Interviewer: How does a helical minibinder grip a site that combines a cluster of glutamates with loops offering backbone groups, histidines and a few hydrophobic side chains? The target is a NUDIX hydrolase, 7,8-dihydro-8-oxoguanine triphosphatase, from the Microgenomates group.

Target sequence: MSKYVNYEIKVFLVLTNRKGTLLLLQNNHRGSIIHGYVNPPAGHLEIGETINDAVRRETKEEMGVEKLEGIEIKGVVNVFGFKELPVLMFVVSAKVPNGENPTDHGEGTPIWVNPEELGSHKVLEDVEKIVKLSQKTPVGDFFQAVSKFEDRKLVSFKVDS

Starting binder: SLRERRAELEAEFRELAGEIAPYAREAGGPDPAEELEKAKNAEALRGLEFKLRIRKAKGATDEERRLYRRLTRVLDDLIDVIEAQ

Predicted complex (target, then binder):
């Protein structure tokens, strides 16, 4: 039995084009409990990677996007109560330059969504809060938050100010 | 139904395990399909998922990494279905 609490470590990508439109993935796996949901690209930190390494790898592997500009770690969210393990989630923003063409690499269908229209899509309940927090955090600042779920519902989202 | 979803996910996992078999033999690791058959519960499946994520991180080629990525996704979905039952 472990003597310490185990966390998954993930990156959560707030990717925008020049117009400020978000690049998201729509889950298209029929077996998934979140089939049809639209979420920012996200994935596990792998052994030996920096956060920026994981961001570049995830965008390439999930969507074939190889060029990113302005990669910035905006903050961290401690997410718990959704699945058995809590997630320490690094929220990272970047720009997708003109000429990059996101494609479905088996993780989901890339879609471009105006941030103001996030509420019209099926999203996990903390996604809109995290995206807004990321966008309002000035360059060089760093937010911290705790996202608590019960029975797959968001019950608390606390920002450390 | 959850039973039908579970059966579909197990079949998908076995198919992918067949595709990854050449890489698993080269690496000397156990056959993922055999490990799936031995897993008795969600905890055992999480253990298998962890092993597969480690193998992905060590993967030498894009194809190998892609196959392990698909295996771990299917397994994560399978765990979710089992825990919903």
């Amino acid at each position: 039995m472990s003597k310490y609490v185990n966390y998954e470590i993930k990156v959560f990508l707030v990717l925008t084009n020049r117009k400020g439109t978000l690049l998201l993935l729509q889950n298209n796996h029929r077996g998934s409990i979140i089939h049809g949901y639209v979420n920012p690209p996200a994935g596990h930190l792998e052994i030996g990677e920096t956060i920026n390494d994981a961001v570049r790898r995830e965008t390439k592997e999930e969507m074939g996007v190889e060029k990113l500009e302005g990669i910035e770690i905006k903050g961290v969210v401690n997410v718990f109560g959704f699945k058995e393990l809590p997630v320490l989630m690094f929220v990272v923003s970047a720009k997708v330059p003109n000429g990059e063409n996101p494609t479905d690499h088996g993780e989901g269908t890339p879609i471009w969504v105006n941030p103001e229209e996030l509420g019209s899509h099926k999203v996990l309940e903390d996604v809109e809060k995290i995206v807004k927090l990321s966008q309002k955090t000035p360059v060089g600042d760093f937010f911290q938050a705790v996202s608590k779920f019960e029975d797959r519902k968001l019950v608390s989202f606390k920002v450390d100010s | 139904s959850l039973r039908e979803r579970r059966a579909e996910l197990e079949a998908e996992f076995r198919e992918l395990a067949g595709e990854i078999a050449p890489y698993a033999r080269e690496a000397g690791g156990p056959d993922p399909a055999e490990e799936l058959e031995k897993a008795k519960n969600a905890e055992a499946l999480r253990g298998l998922e962890f092993k597969l994520r480690i193998r992905k991180a060590k993967g030498a080629t894009d194809e190998e990494r892609r196959l392990y990525r698909r295996l771990t996704r299917v397994l994560d979905d399978l765990i979710d279905v089992i825990e919903a039952q």

Designer: All structures and binding effects here are model predictions, so experiments might show something different.

Interviewer: The first variant combines F50G, K56H, A57V and R73K. In helix 3, F50 has no steady contact, K56 forms salt bridges with target E46 and E61, and A57 grazes E46. In helix 4, R73 meets target H29 and the G106 backbone. What happens?

Designer: Predicted affinity falls. H56 and V57 both contact target E46, but the salt bridges vanish and K73 only brushes target E107. Lost charge pairing may contribute, as may glycine's poor fit in a helix.

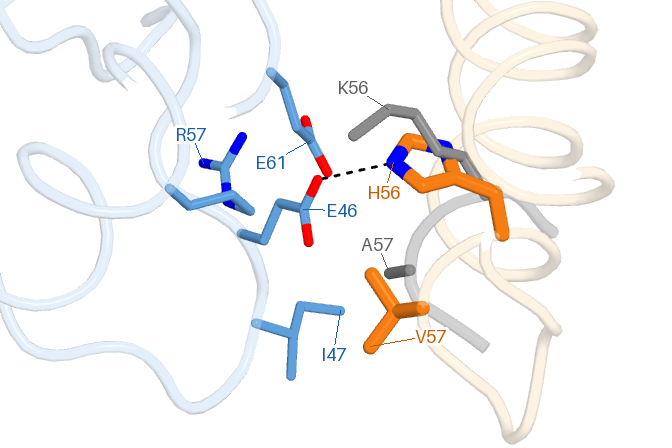
K56H and A57V near target E46, I47, R57 and E61, with old side chains gray, new ones orange and target residues blue. Dashes in these pictures mark polar contacts in a single prediction; the text counts only contacts that most of the models share.

Interviewer: What about L9N, in helix 1, where the leucine rests against target G31?

Designer: It is predicted to boost binding and becomes the current lead. Asparagine keeps that contact and adds a hydrogen bond to the G31 backbone. Glycine leaves its backbone accessible, which probably suits a short polar partner.

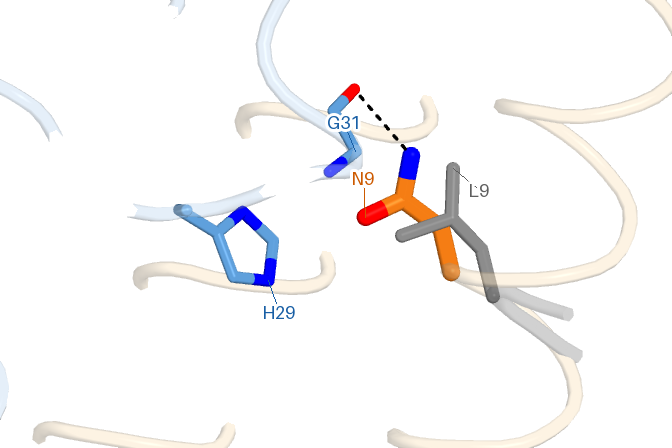
L9N beside target H29 and G31.

Interviewer: Next come R5Q, N9L, G18A and L71M. R5 lies against target G31 and hydrogen-bonds to the S32 backbone, N9 has its new bond, and the other two make no steady contact.

Designer: This variant is predicted to bind worse. Q5 and L9 still touch target G31, but both backbone hydrogen bonds disappear, a likely cause.

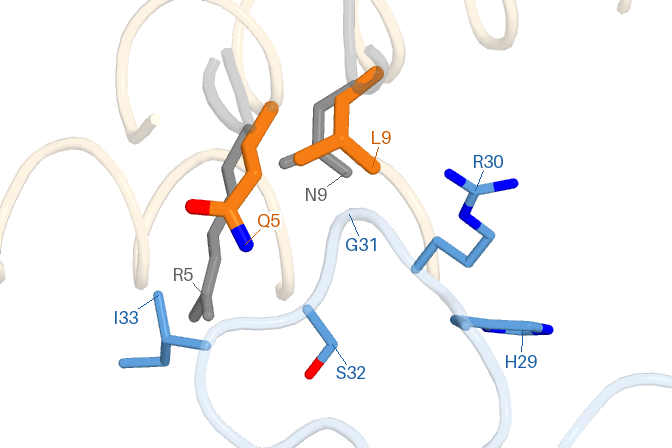
R5Q and N9L along target residues H29 to I33.

Interviewer: And E49H, R53K and R73D? E49 grazes target H44, R53 hydrogen-bonds to it, and R73 contacts target H29, G106 and E107.

Designer: Together they are predicted to be harmful. K53 trades H44 for a salt bridge with target E46, and binder R65 loses its bridges. D73 puts negative charge beside target E107, which plausibly repels it.

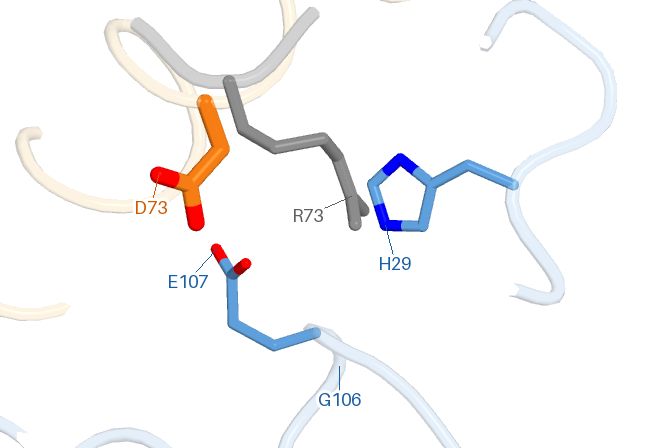
R73D near target H29, G106 and E107.

Interviewer: R55Q changes a helix 3 arginine with no steady target contact. Does it matter?

Designer: It is predicted to be harmless. Glutamine makes no contact either, and the current lead stays.

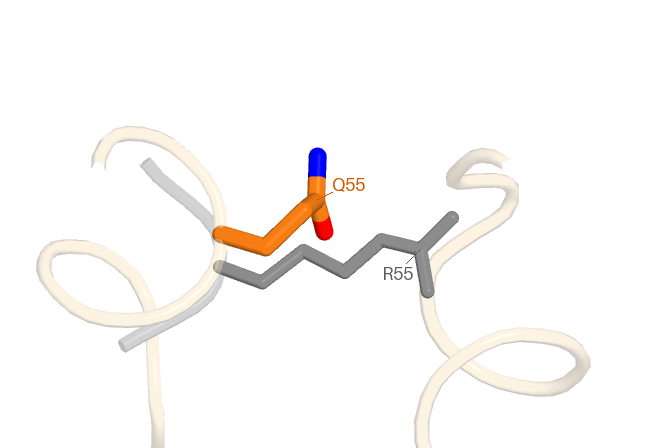
R55Q, with no target residue close enough to draw.

Interviewer: Consider N9L, R69H and R73K. N9 bonds to target G31, R73 reaches target H29, G106 and E107, and R69, in helix 4, forms salt bridges with target E58, E61, E62 and E107.

Designer: Predicted affinity falls sharply. H69 retains only E61, and L9 loses the backbone bond, although K73 pairs with E62. A short, mostly neutral histidine probably cannot replace arginine among those carboxylates.

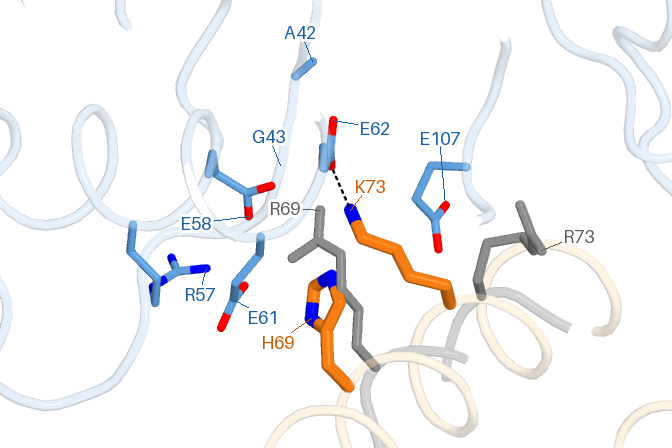
R69H and R73K among target R57, E58, E61, E62 and E107.

Interviewer: How about R5Y, R73W and D80E? R5 bonds to the target's S32 backbone, R73 to its G106 backbone, and D80 touches its I33 and pairs with its K83.

Designer: Predicted affinity holds about level, so none is kept. Y5 lies against target G31 and I33, W73 against H29 and E107, and E80 loses the salt bridge. Aromatic packing may offset the lost polar contacts.

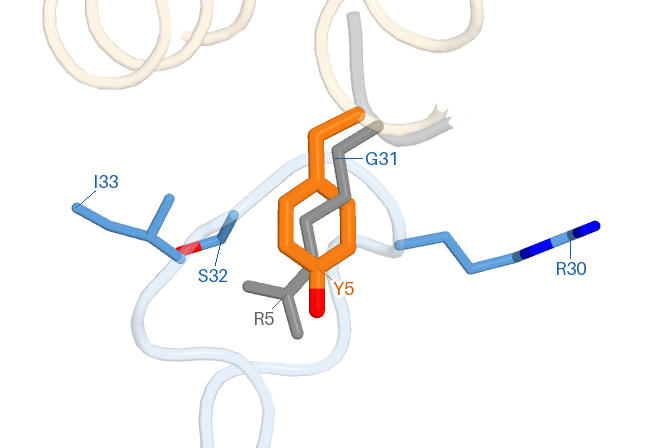
R5Y beside target R30, G31, S32 and I33.

Interviewer: D77T comes alone. This helix 4 aspartate hydrogen-bonds to target H29 and touches S32.

Designer: The mutation is predicted to diminish binding. Threonine touches both residues but lacks the hydrogen bond, suggesting that the bond matters.

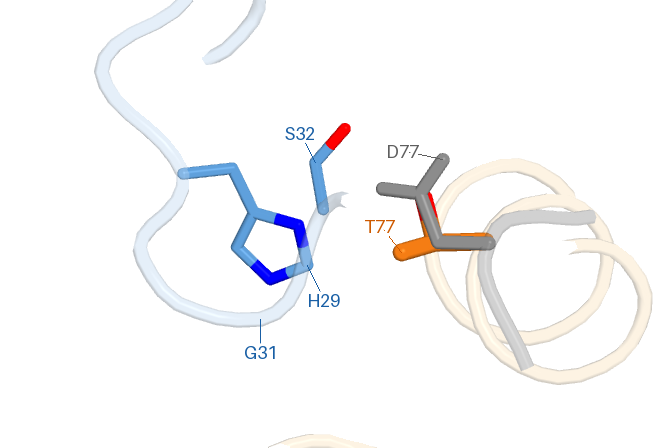
D77T near target H29, G31 and S32.

Interviewer: Now take R5K, E8D, G59A and R73K. R5 contacts target G31 and S32, E8 skims R30 and G31, G59 sits in a loop without steady contact, and R73 meets target H29, G106 and E107.

Designer: Predicted affinity rises, and all four enter the current lead. K5 bonds to the backbones of target R30 and S32, D8 pairs with R30, and K73 with E62 and E107. These gains may outweigh binder R65's lost salt bridges. R73K also appears in two losing variants, so its own effect is unclear.

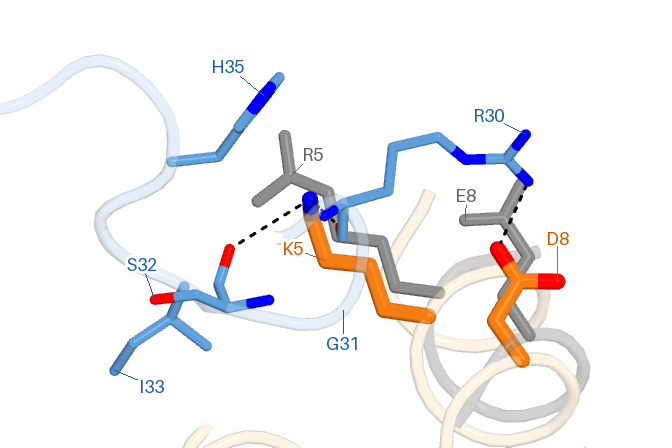
R5K and E8D near target R30, G31, S32, I33 and H35.

Interviewer: What of A11R, I54V and A84L? A11 has no steady contact, I54 leans on target I47, and A84 grazes target R152.

Designer: Predicted binding barely moves, and the current lead stands. L84 gains packing against target I33 and R152 while V54 withdraws from I47, so the effects may cancel.

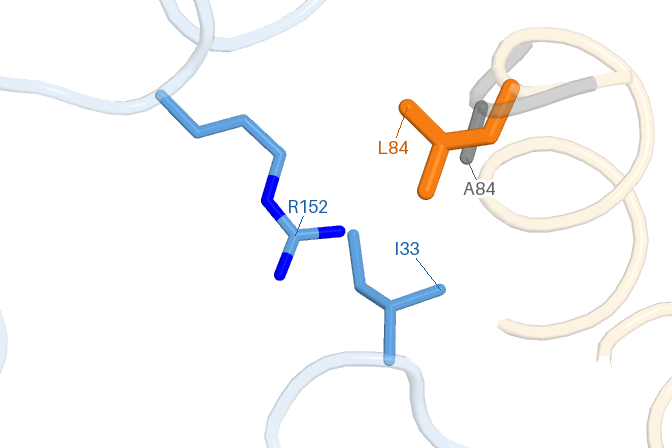
A84L beside target I33 and R152.

Interviewer: And K38A, at a helix 2 position without steady target contact?

Designer: It is predicted to be harmless and is not kept. Alanine makes no contact either, and binder R65 regains its bridges to target E46 and E61 without evident benefit.

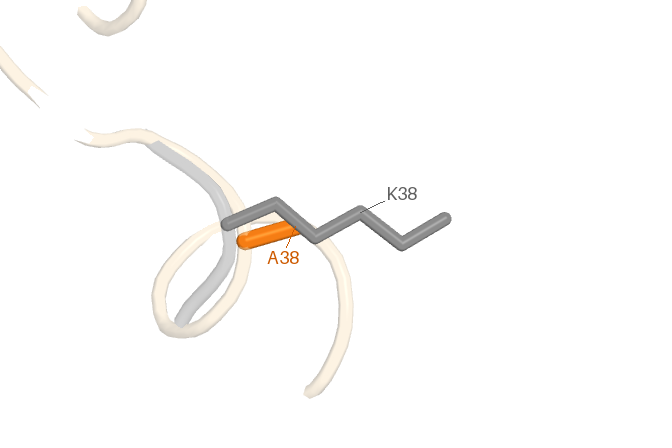
K38A, with no target residue near enough to show.

Interviewer: Then there are S1G, D8I and V74I. S1 has no steady contact, D8 pairs with target R30, and V74 brushes target H29.

Designer: This set is predicted to be helpful and joins the current lead. I8 packs against target R30 and G31, while binder E4 takes over the salt bridge. The binder may thus gain packing without losing charge pairing. Neither G1 nor I74 makes steady contact.

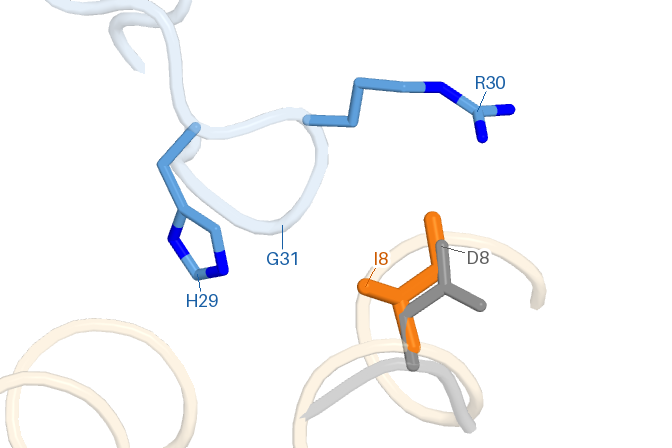
D8I near target H29, R30 and G31.

Interviewer: What follows from E4R, D77E and V81P? E4 pairs with target R30, D77 bonds to H29, and V81 rests on I33.

Designer: The variant is predicted to bind far worse. R4 loses its partner, E77 bonds to target S32 instead of H29, and P81 hardly reaches I33. Proline may also distort helix 4.

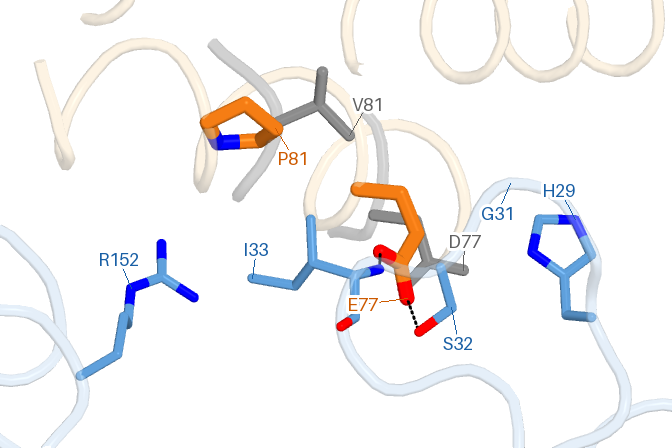
D77E and V81P near target H29, S32, I33 and R152.

Interviewer: Take L2I, I54M and R69Q. L2 grazes target I33, I54 touches I47, and R69 engages the target's glutamate cluster.

Designer: They are predicted to diminish binding. I2 and M54 make little or no contact, and Q69 keeps only target E61. As with histidine, losing the positive charge is a likely cost.

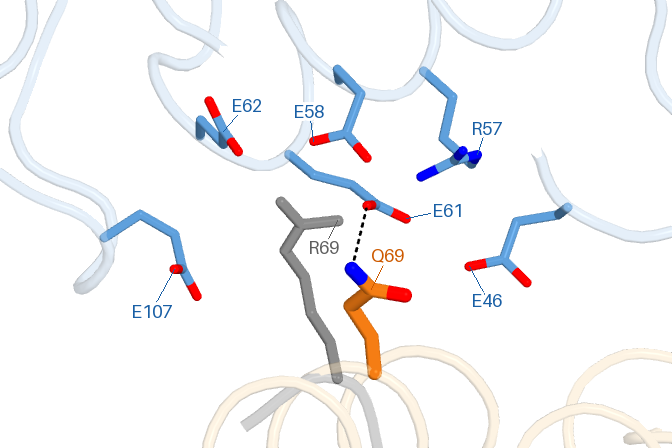
R69Q facing target E58, E61, E62 and E107.

Interviewer: How do L2Y, K56H and A84Y fare? L2 skims target I33, K56 bridges target E46 and E61, and A84 skims R152.

Designer: Predicted affinity falls. Both tyrosine residues contact target R152, and Y84 also packs against I33 and F82, but H56 loses both salt bridges. That loss may outweigh the additions.

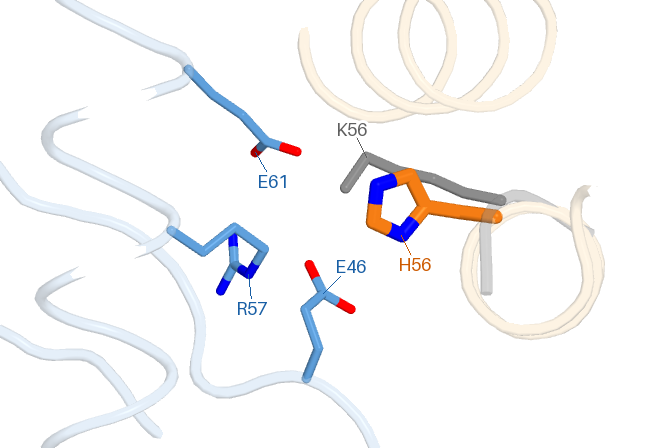
K56H near target E46, R57 and E61.

Interviewer: And F50R, K56R, D77E and E83D? F50 brushes target I47, K56 pairs with E46 and E61, D77 bonds to H29, and E83 to the target's E84 backbone.

Designer: The combination is predicted to be harmful. R50 has no steady contact, R56 bridges only E61, and E77 and D83 lose those hydrogen bonds. Even with charge conserved, side-chain length and shape seem to matter.

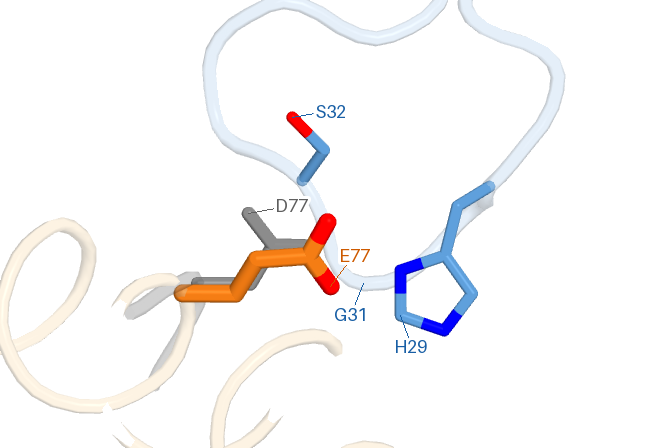
D77E beside target H29, G31 and S32.

Interviewer: Which design comes out best?

Designer: The one carrying S1G, R5K, E8I, L9N, G59A, R73K and V74I, which is predicted to bind far better than the start.

Final sequence: GLREKRAINEAEFRELAGEIAPYAREAGGPDPAEELEKAKNAEALRGLEFKLRIRKAKAATDEERRLYRRLTKILDDLIDVIEAQ

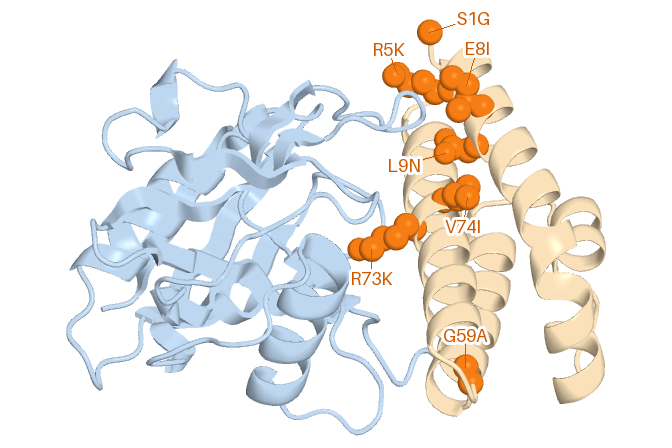
The final complex, with the target pale blue, the binder pale orange and side chains that differ from the start as orange spheres.

Interviewer: So what does this target want?

Designer: The predictions favor positive side chains facing its glutamates: binder R69 in the cluster, K56 at E46 and E61, and K73 at E107, though a variant with W73 is tolerated. Along the target's H29 to I33 loop, they favor backbone hydrogen bonds from binder N9 and K5, packing from I8 and V81, an acidic E4 for target R30, and D77 for target H29. Binder R53 and I54 cover target H44 and I47.

The predictions argue against neutral residues at binder positions 56 and 69, an acid at 73, replacing D77 and proline within helix 4, although only D77T among these is seen in isolation.